Nanobody design against a spirochete 3-dehydroquinate dehydratase

The target was 3-dehydroquinate dehydratase, a shikimate pathway enzyme, from an unclassified member of the Spirochaetota; the sequence used may be one domain of it. The site spanned helices, strands and loops and mixed charged with hydrophobic residues. All structures and outcomes here were computed by scoring modelled interfaces, and none was measured.

Target sequence: MICVSIADVSIEEACNIASRAEICEIRLDRLNFEESHLPELFGCGNTVATFRPCKKADDELRMKTLARAIECGATYVDVEVENSDSFKKYIKDCASTHKCKTIVSYHDYEKTPSMRELELLINWCFDSGADIAKIACFNSSYCDAARILSLYSFDRPIISIGMGEAGKITRVAAILLGAPFTYASIDEGKGTAPGQIDSVTLTKIIDLIRGSNGK

Starting nanobody (VHH, 125 residues): DVQLVESGGGSVQAGGSLRLSCAASGKLSDYYAMGWFRQAPGKEREGVAAGFAKVDLTYYADSVKGRFTVSLDNAENTVYLQMNSLKPEDTALYYCAAGRFPGGLLLSAEGYDYWGQGTQVTVSS

A model of the two together, with the target as the first chain:
């Protein structure tokens, strides 16, 4: 599946995209929403509830909003591995009570850690209650991208993505190497992370690699 | 609620070494990251080194890479900064900081909730 990241649009537009996408990530930190909007945002499709740290919300508001999104029908919830143990436990318990899977994520905007450090991060994500561990690291070289892709050799449910220009290949390769989904932007240039590819372009590339009808 | 107390500052000649310590009044397992910051007179505070309490992953400013080492001792509730090959430009007031910093820049001060009083490091030529 290709997950469309939704940010910097009106709530009405967000709901329209969510109703049509195969799966979409709702970046609550990048939308001007009210609690009354959550049932529509999360009620009509496959959604990832994501609320990154930001100035408009402290950790308590983020935690309660994510729990509410789960109650409204989010298919996945994304929780940063660096959140407190109580935050992660509260969200995991809420997700387990509903048909919602927990993504525990780590983002490194500065570097791609060593292979040993990446393994420690994956273990930390699963020890934090992940159903899926997500690792997204800035790639300063194609060597970094290769190291990010090597993580798919582990028989665990992961999403491993390189950010930046050198990491674009990892967004294509992720779904082909066993990631549950990869992330794409709505339109060219409207990504939520460095080096994101638009969903139309990403679909075409994957289809070309797989051939017609994935045969 | 958390108190951070730095120690180990002092005066040293260029090329020398110092080891800073930061004792935490709470458990380090209550924090995601511990960082060292510094501020020279008339300059903005800058991140020097940081690490996680729960995983052996560390970050360094380019100006100190290869010379400084941050380490965390959960048993002693203490974070250390080993400073080798000191230069006069390392002269500053050094602060210990602690906080939760999901998805953030570990060398950016805005993610840290608790700060120590600082310990002075002076490097003479």
């Amino acid at each position: 599946m290709i997950c469309v990241s939704i940010a910097d649009v009106s709530i009405e537009e967000a709901c329209n995209i969510a109703s049509r996408a195969e799966i979409c990530e709702i970046r609550l930190d990048r939308l001007n929403f009210e609690e009354s909007h959550l049932p529509e945002l999360f009620g009509c499709g496959n959604t990832v509830a994501t609320f990154r740290p930001c100035k408009k919300a402290d950790d308590e508001l983020r935690m309660k909003t994510l729990a509410r999104a789960i109650e409204c029908g989010a298919t996945y919830v994304d929780v940063e591995v660096e959140n407190s143990d109580s935050f992660k436990k509260y969200i995991k318990d809420c997700a387990s009570t509903h048909k919602c899977k927990t993504i525990v994520s780590y983002h490194d905007y500065e570097k791609t850690p060593s292979m040993r450090e990446l393994e420690l991060l994956i273990n930390w994500c699963f020890d934090s209650g992940a159903d899926i561990a997500k690792i997204a690291c800035f790639n300063s070289s194609y060597c970094d991208a290769a190291r990010i892709l090597s993580l798919y050799s582990f028989d665990r449910p992961i999403i491993s993505i390189g950010m930046g220009e050198a990491g674009k290949i990892t967004r294509v390769a992720a779904i082909l190497l066993g990631a549950p989904f990869t992330y794409a932007s709505i339109d060219e240039g409207k990504g939520t992370a460095p080096g994101q590819i638009d969903s139309v372009t990403l679909t075409k590339i994957i289809d070309l690699i797989r051939g017609s009808n994935g045969k | 609620d958390v108190q951070l107390v730095e120690s180990g500052g002092g005066s040293v000649q260029a090329g020398g070494s110092l080891r800073l310590s930061c004792a935490a009044s709470g458990k380090l397992s209550d924090y995601y990251a511990m960082g060292w910051f510094r501020q020279a007179p008339g300059k903005e505070r800058e991140g020097v080194a940081a690490g996680f309490a729960k995983v052996d992953l560390t970050y360094y400013a380019d100006s100190v890479k290869g010379r400084f080492t941050v380490s965390l001792d959960n048993a002693e509730n203490t974070v250390y900064l080993q400073m080798n090959s000191l230069k006069p430009e390392d002269t500053a007031l050094y602060y210990c900081a602690a906080g939760r910093f999901p998805g953030g820049l570990l060398l950016s001060a805005e993610g840290y909730d608790y700060w120590g009083q600082g310990t002075q490091v002076t490097v003479s030529s």

Both chains are numbered sequentially, without an antibody numbering scheme. In the starting model, CDR1 residue Y32 lay along target residues E82 to D85. In CDR2, F52, K54 and V55 gathered around the target's W124, and Y59 hydrogen-bonded to its Y106 and D108. CDR3 reached target residues P53, D59, E80, E82 and E110. All mutations were in the binder.

Round 1. L106A, in CDR3, was predicted to be strongly deleterious. The leucine had only grazed the target's E110, yet the alanine variant could not be placed reliably. So faint a contact does not explain the loss; the leucine may have supported the shape of CDR3 itself.

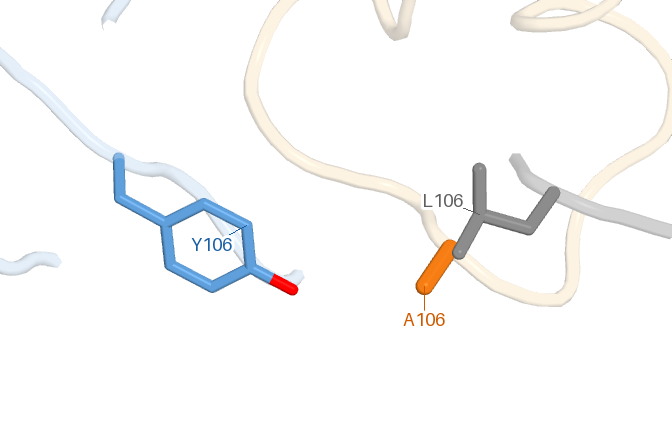
L106A near the target's Y106, with the old side chain in gray, the new one in orange and target residues in blue. Each close-up shows one of several predicted models, with close polar atoms joined by dashes; the discussion ignores those that don't recur across predictions.

Round 2. L57W, in CDR2, scored far below the starting design. The leucine had nestled against target residues P113, E117 and L121, whereas tryptophan gave no dependable binding mode. Both are hydrophobic, but a broad, rigid indole was probably too large for this spot.

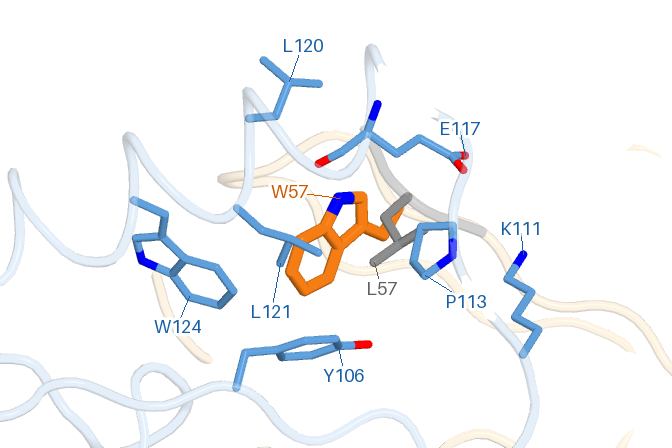
L57W laid onto the earlier pose, with target residues including P113, E117 and L121.

Round 3. D56Y/Y59N, both in CDR2, was predicted to destabilize the complex severely. D56 had only brushed the target's E117 and L120, while binder Y59 had hydrogen-bonded to target Y106 and D108 and leaned on K111. No convincing complex emerged. Asparagine lacks tyrosine's reach and ring, a plausible cause, but the two mutations were not tested separately.

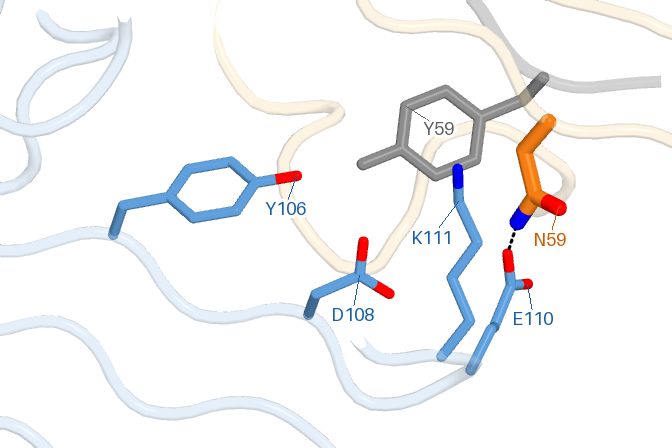
Y59N with the target's Y106, D108, E110 and K111.

Round 4. V55I/S108R, in CDR2 and CDR3, was predicted to be beneficial and became the best design so far. Binder S108 had no lasting contact, but arginine there formed a salt bridge with the target's E110, as suits a long, positive side chain near an acidic loop residue. I55 kept valine's contact with target W124 but not with L120. The pose also moved: binder Y31 and F101 gained packing against target S84 and P53 respectively, Y32 lost its contacts with target E82 and N83, and D30 came near the like-charged target D85. The salt bridge may have helped, but neither mutation can be credited alone.

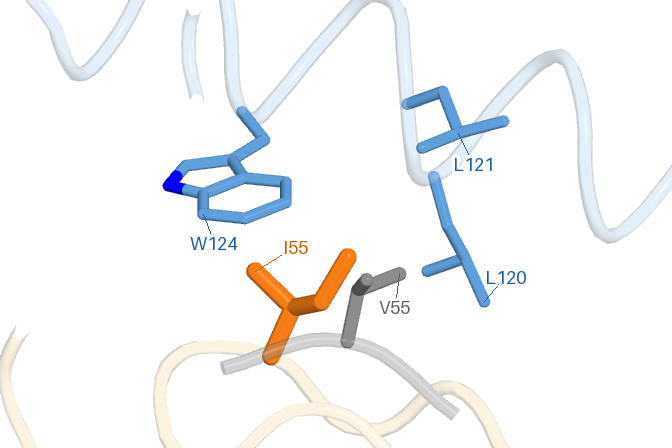
V55I with the target's L120, L121 and W124.

Round 5. G103R, in CDR3, scored above the round 4 design and was carried forward. In the shifted pose, the glycine had shared a backbone-to-backbone hydrogen bond with the target's Y109. Arginine kept that bond and also rested its side chain against Y109. It formed no salt bridge, so the gain probably came from the added packing.

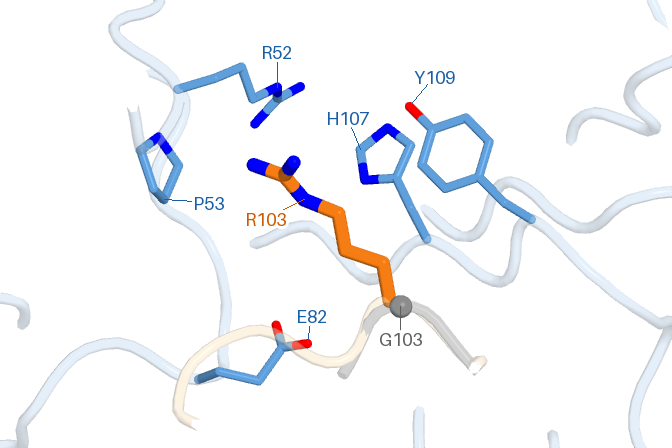
G103R with the target's R52, P53, E82, H107 and Y109.

Round 6. L57W/F101Y, in CDR2 and CDR3, scored far below the best design so far. L57 had contacted target E117 and L121, and F101 had lain against target P53, E80, E82 and N83. The variant had no well-defined position on the target. Since tryptophan had already scored poorly at 57, the result said little about the extra hydroxyl at 101.

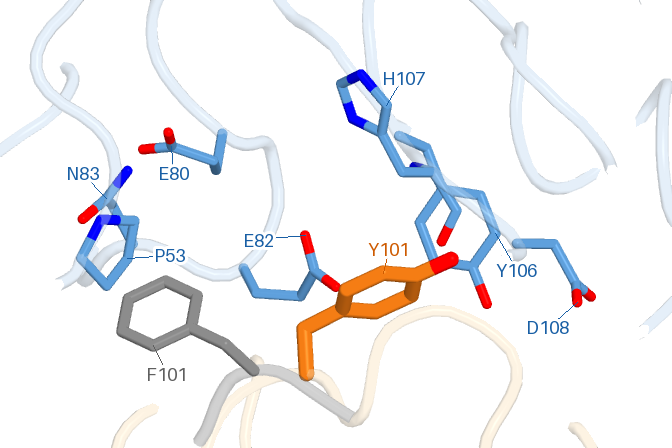
F101Y laid onto the earlier pose, with target residues including P53, E80, E82 and N83.

Round 7. For G104N, in CDR3, the prediction was strongly deleterious. The glycine's backbone had hydrogen-bonded to the target's K111, and the asparagine variant did not settle into a reliable pose. Asparagine could make the same backbone bond in principle, so the loop may have needed glycine's flexibility or had no room for a side chain.

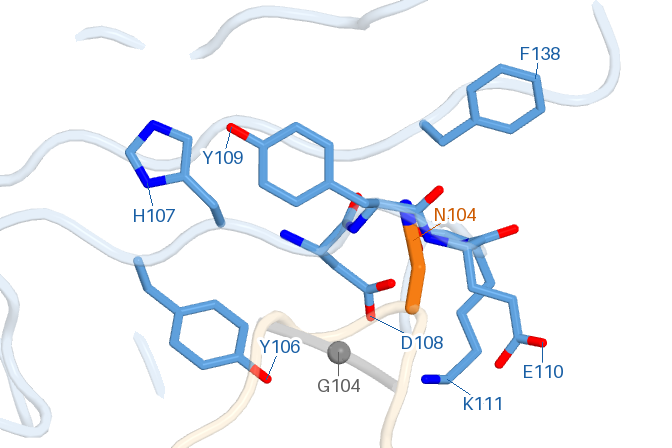
G104N laid onto the earlier pose, with target residues including Y109, E110 and K111.

Round 8. L57W, now alone on the round 5 design, was predicted to destabilize the complex greatly. Leucine's packing against target E117 and L121 again gave way to an uncertain pose. The shifted interface seemed no more able to take an indole, and this mutation was enough to account for round 6.

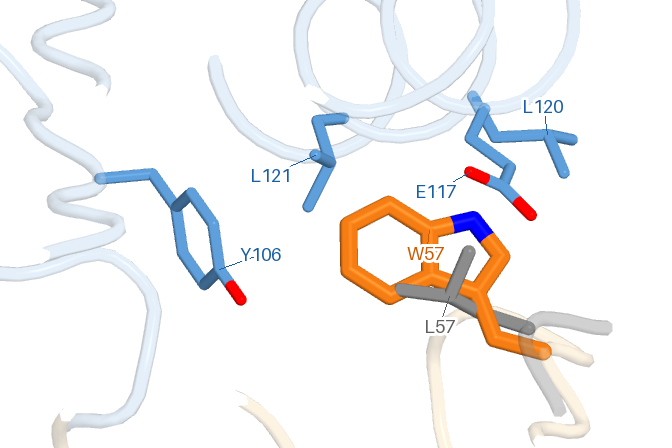
L57W laid onto the earlier pose, with the target's Y106, E117, L120 and L121.

Round 9. F101L/R103G, both in CDR3, scored well below the best design so far. Of phenylalanine's partners on the target, leucine kept P53 and lost E80, E82 and N83. The restored glycine gave up Y109 for a backbone hydrogen bond to target E82. Elsewhere, binder Y59 swapped target E117 for Y106 and D108, I55 gained target L121, and G104 lost its bond to target K111. Undoing round 5 probably cost something, and the smaller side chain at 101 may have added to it.

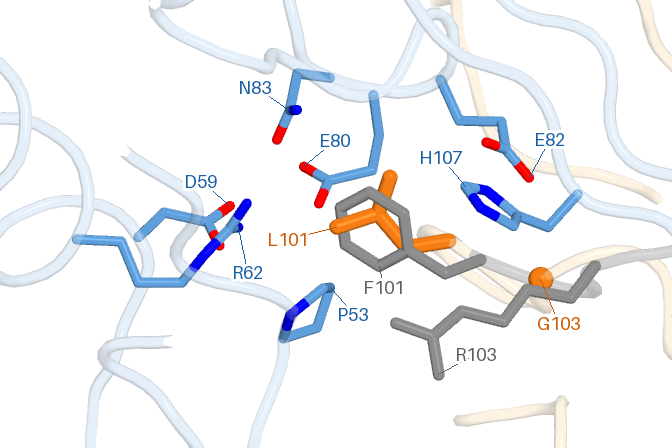
F101L/R103G with target residues including P53, E80, E82 and N83.

Round 10. F52G, in CDR2, was predicted to be highly deleterious. The phenyl ring had spanned the target's E82 and W124, and without it no trustworthy complex was modelled. Glycine presumably left a gap beside the tryptophan and may also have loosened CDR2.

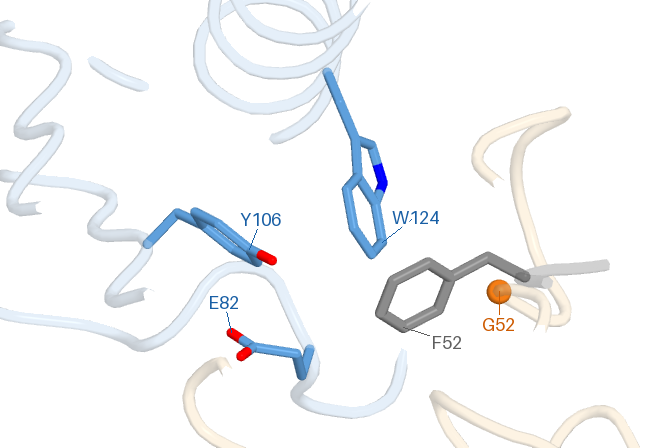
F52G with the target's E82, Y106 and W124.

Round 11. With Y31V, in CDR1, the design scored far below the best so far. The tyrosine had rested on the target's S84, and the valine variant's placement was unresolved. A short, branched side chain might miss that loop or distort CDR1, although one lost contact hardly explains so large an effect.

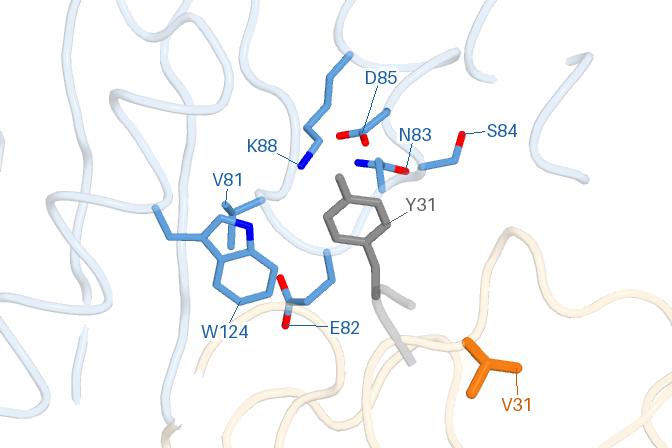
Y31V laid onto the earlier pose, with target residues including N83, S84 and D85.

Round 12. T58V, in CDR2, was predicted to be neutral and was not kept. The threonine had made only glancing contact with the target's E117, and valine made no persistent contact. The two have nearly the same shape, so the hydroxyl appeared to matter little.

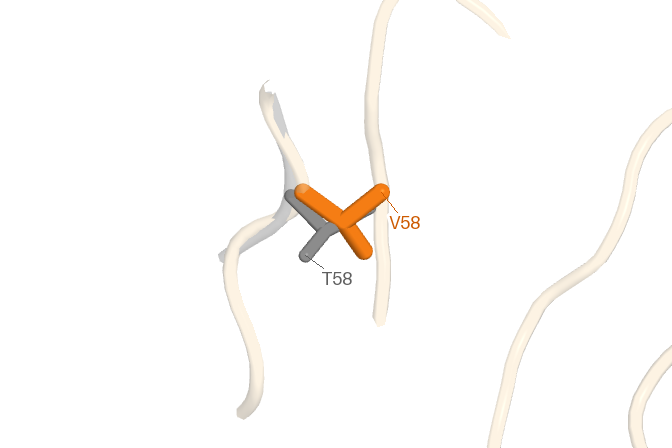
T58V, with no target residue close enough to be drawn.

Round 13. L57Y, in CDR2, was predicted to destabilize the complex markedly. Tyrosine lay against target R116 and L120 instead of leucine's partners, E117 and L121. Binder Y59 lost its hydrogen bond and packing with target E117, and F101 lost target E80, although G104 gained a backbone bond to target Y106. As with tryptophan, a large ring seemed not to fit the leucine's place.

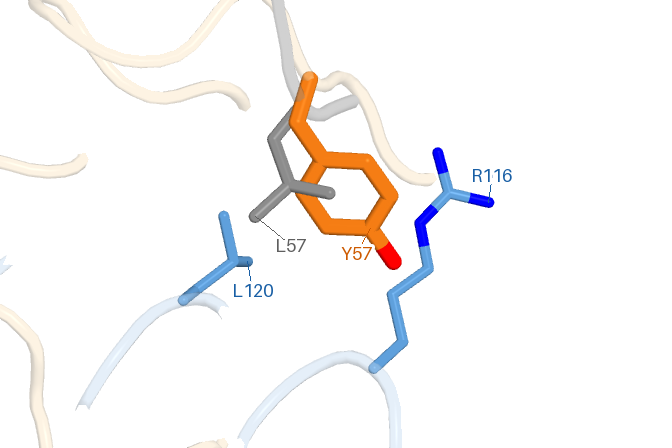
L57Y with the target's R116 and L120, the old binder laid onto the new pose.

Round 14. K54A/R103L, in CDR2 and CDR3, scored far below the best design so far. K54 had lain against the target's W124, and R103 had both packed against and backbone-bonded to its Y109. No credible pose was found for the variant. Each mutation shortened a side chain beside an aromatic residue and removed a positive charge near a largely acidic surface, so either could have been responsible.

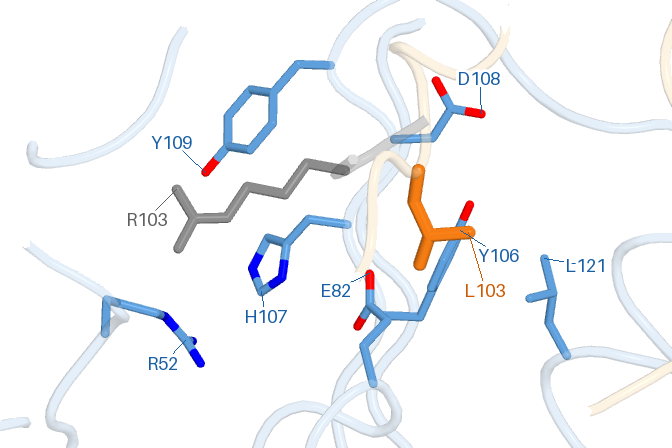
R103L laid onto the earlier pose, with target residues including E82, H107 and Y109.

Round 15. I55M/R100K, in CDR2 and CDR3, was predicted to be strongly deleterious. I55 had contacted the target's W124, and R100 had formed a salt bridge with its D59. The variant could not be positioned with any certainty. Lysine keeps the charge but lacks arginine's forked hydrogen-bonding group, and methionine is more flexible than isoleucine; their separate effects remained unknown.

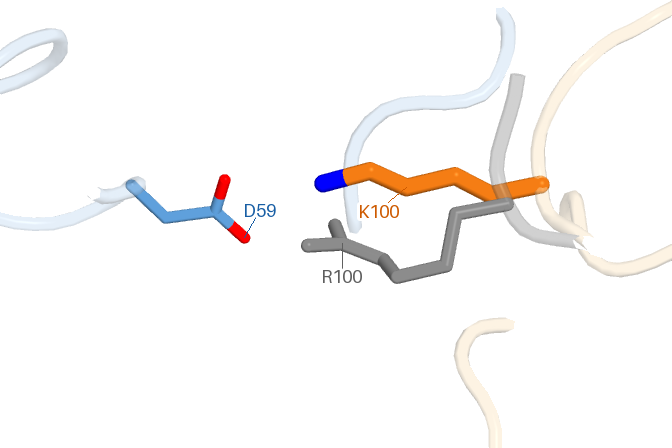
R100K laid onto the earlier pose, with the target's D59.

The best design overall was that of round 5, carrying V55I/G103R/S108R. It scored far above the starting design, and its predicted interface was moderately confident.

Final sequence: DVQLVESGGGSVQAGGSLRLSCAASGKLSDYYAMGWFRQAPGKEREGVAAGFAKIDLTYYADSVKGRFTVSLDNAENTVYLQMNSLKPEDTALYYCAAGRFPRGLLLRAEGYDYWGQGTQVTVSS

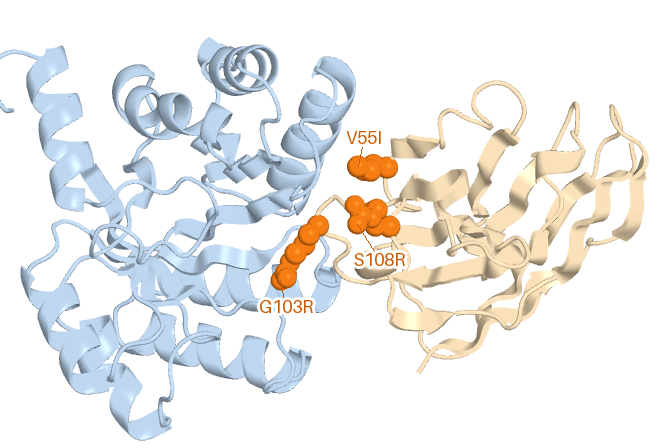
The final complex, with the target in pale blue, the binder in pale orange and the side chains that differ from the start as orange spheres.

For this target, the predictions favored close-fitting CDR2 side chains against the helical part of the site: an aromatic F52, with K54 and I55, around target W124, and a compact leucine at 57 against target E117 and L121. Binder Y59 hydrogen-bonded to target E117, and D56 paired with target R116. In CDR3, the favored design placed arginines at 100 and 108 opposite target D59 and E110, another at 103 against target Y109, and a phenyl ring at 101 across target P53, E80, E82 and N83. Of these three arginines, only R103 was shown to be favored on its own.

The predictions argued against large aromatics at binder position 57, against asparagine in place of G104, and against trimming F52, Y31 or L106, even though the last two touched little of the target. T58 tolerated a valine of similar shape, while the closeness of binder D30 to target D85 remained an untested liability.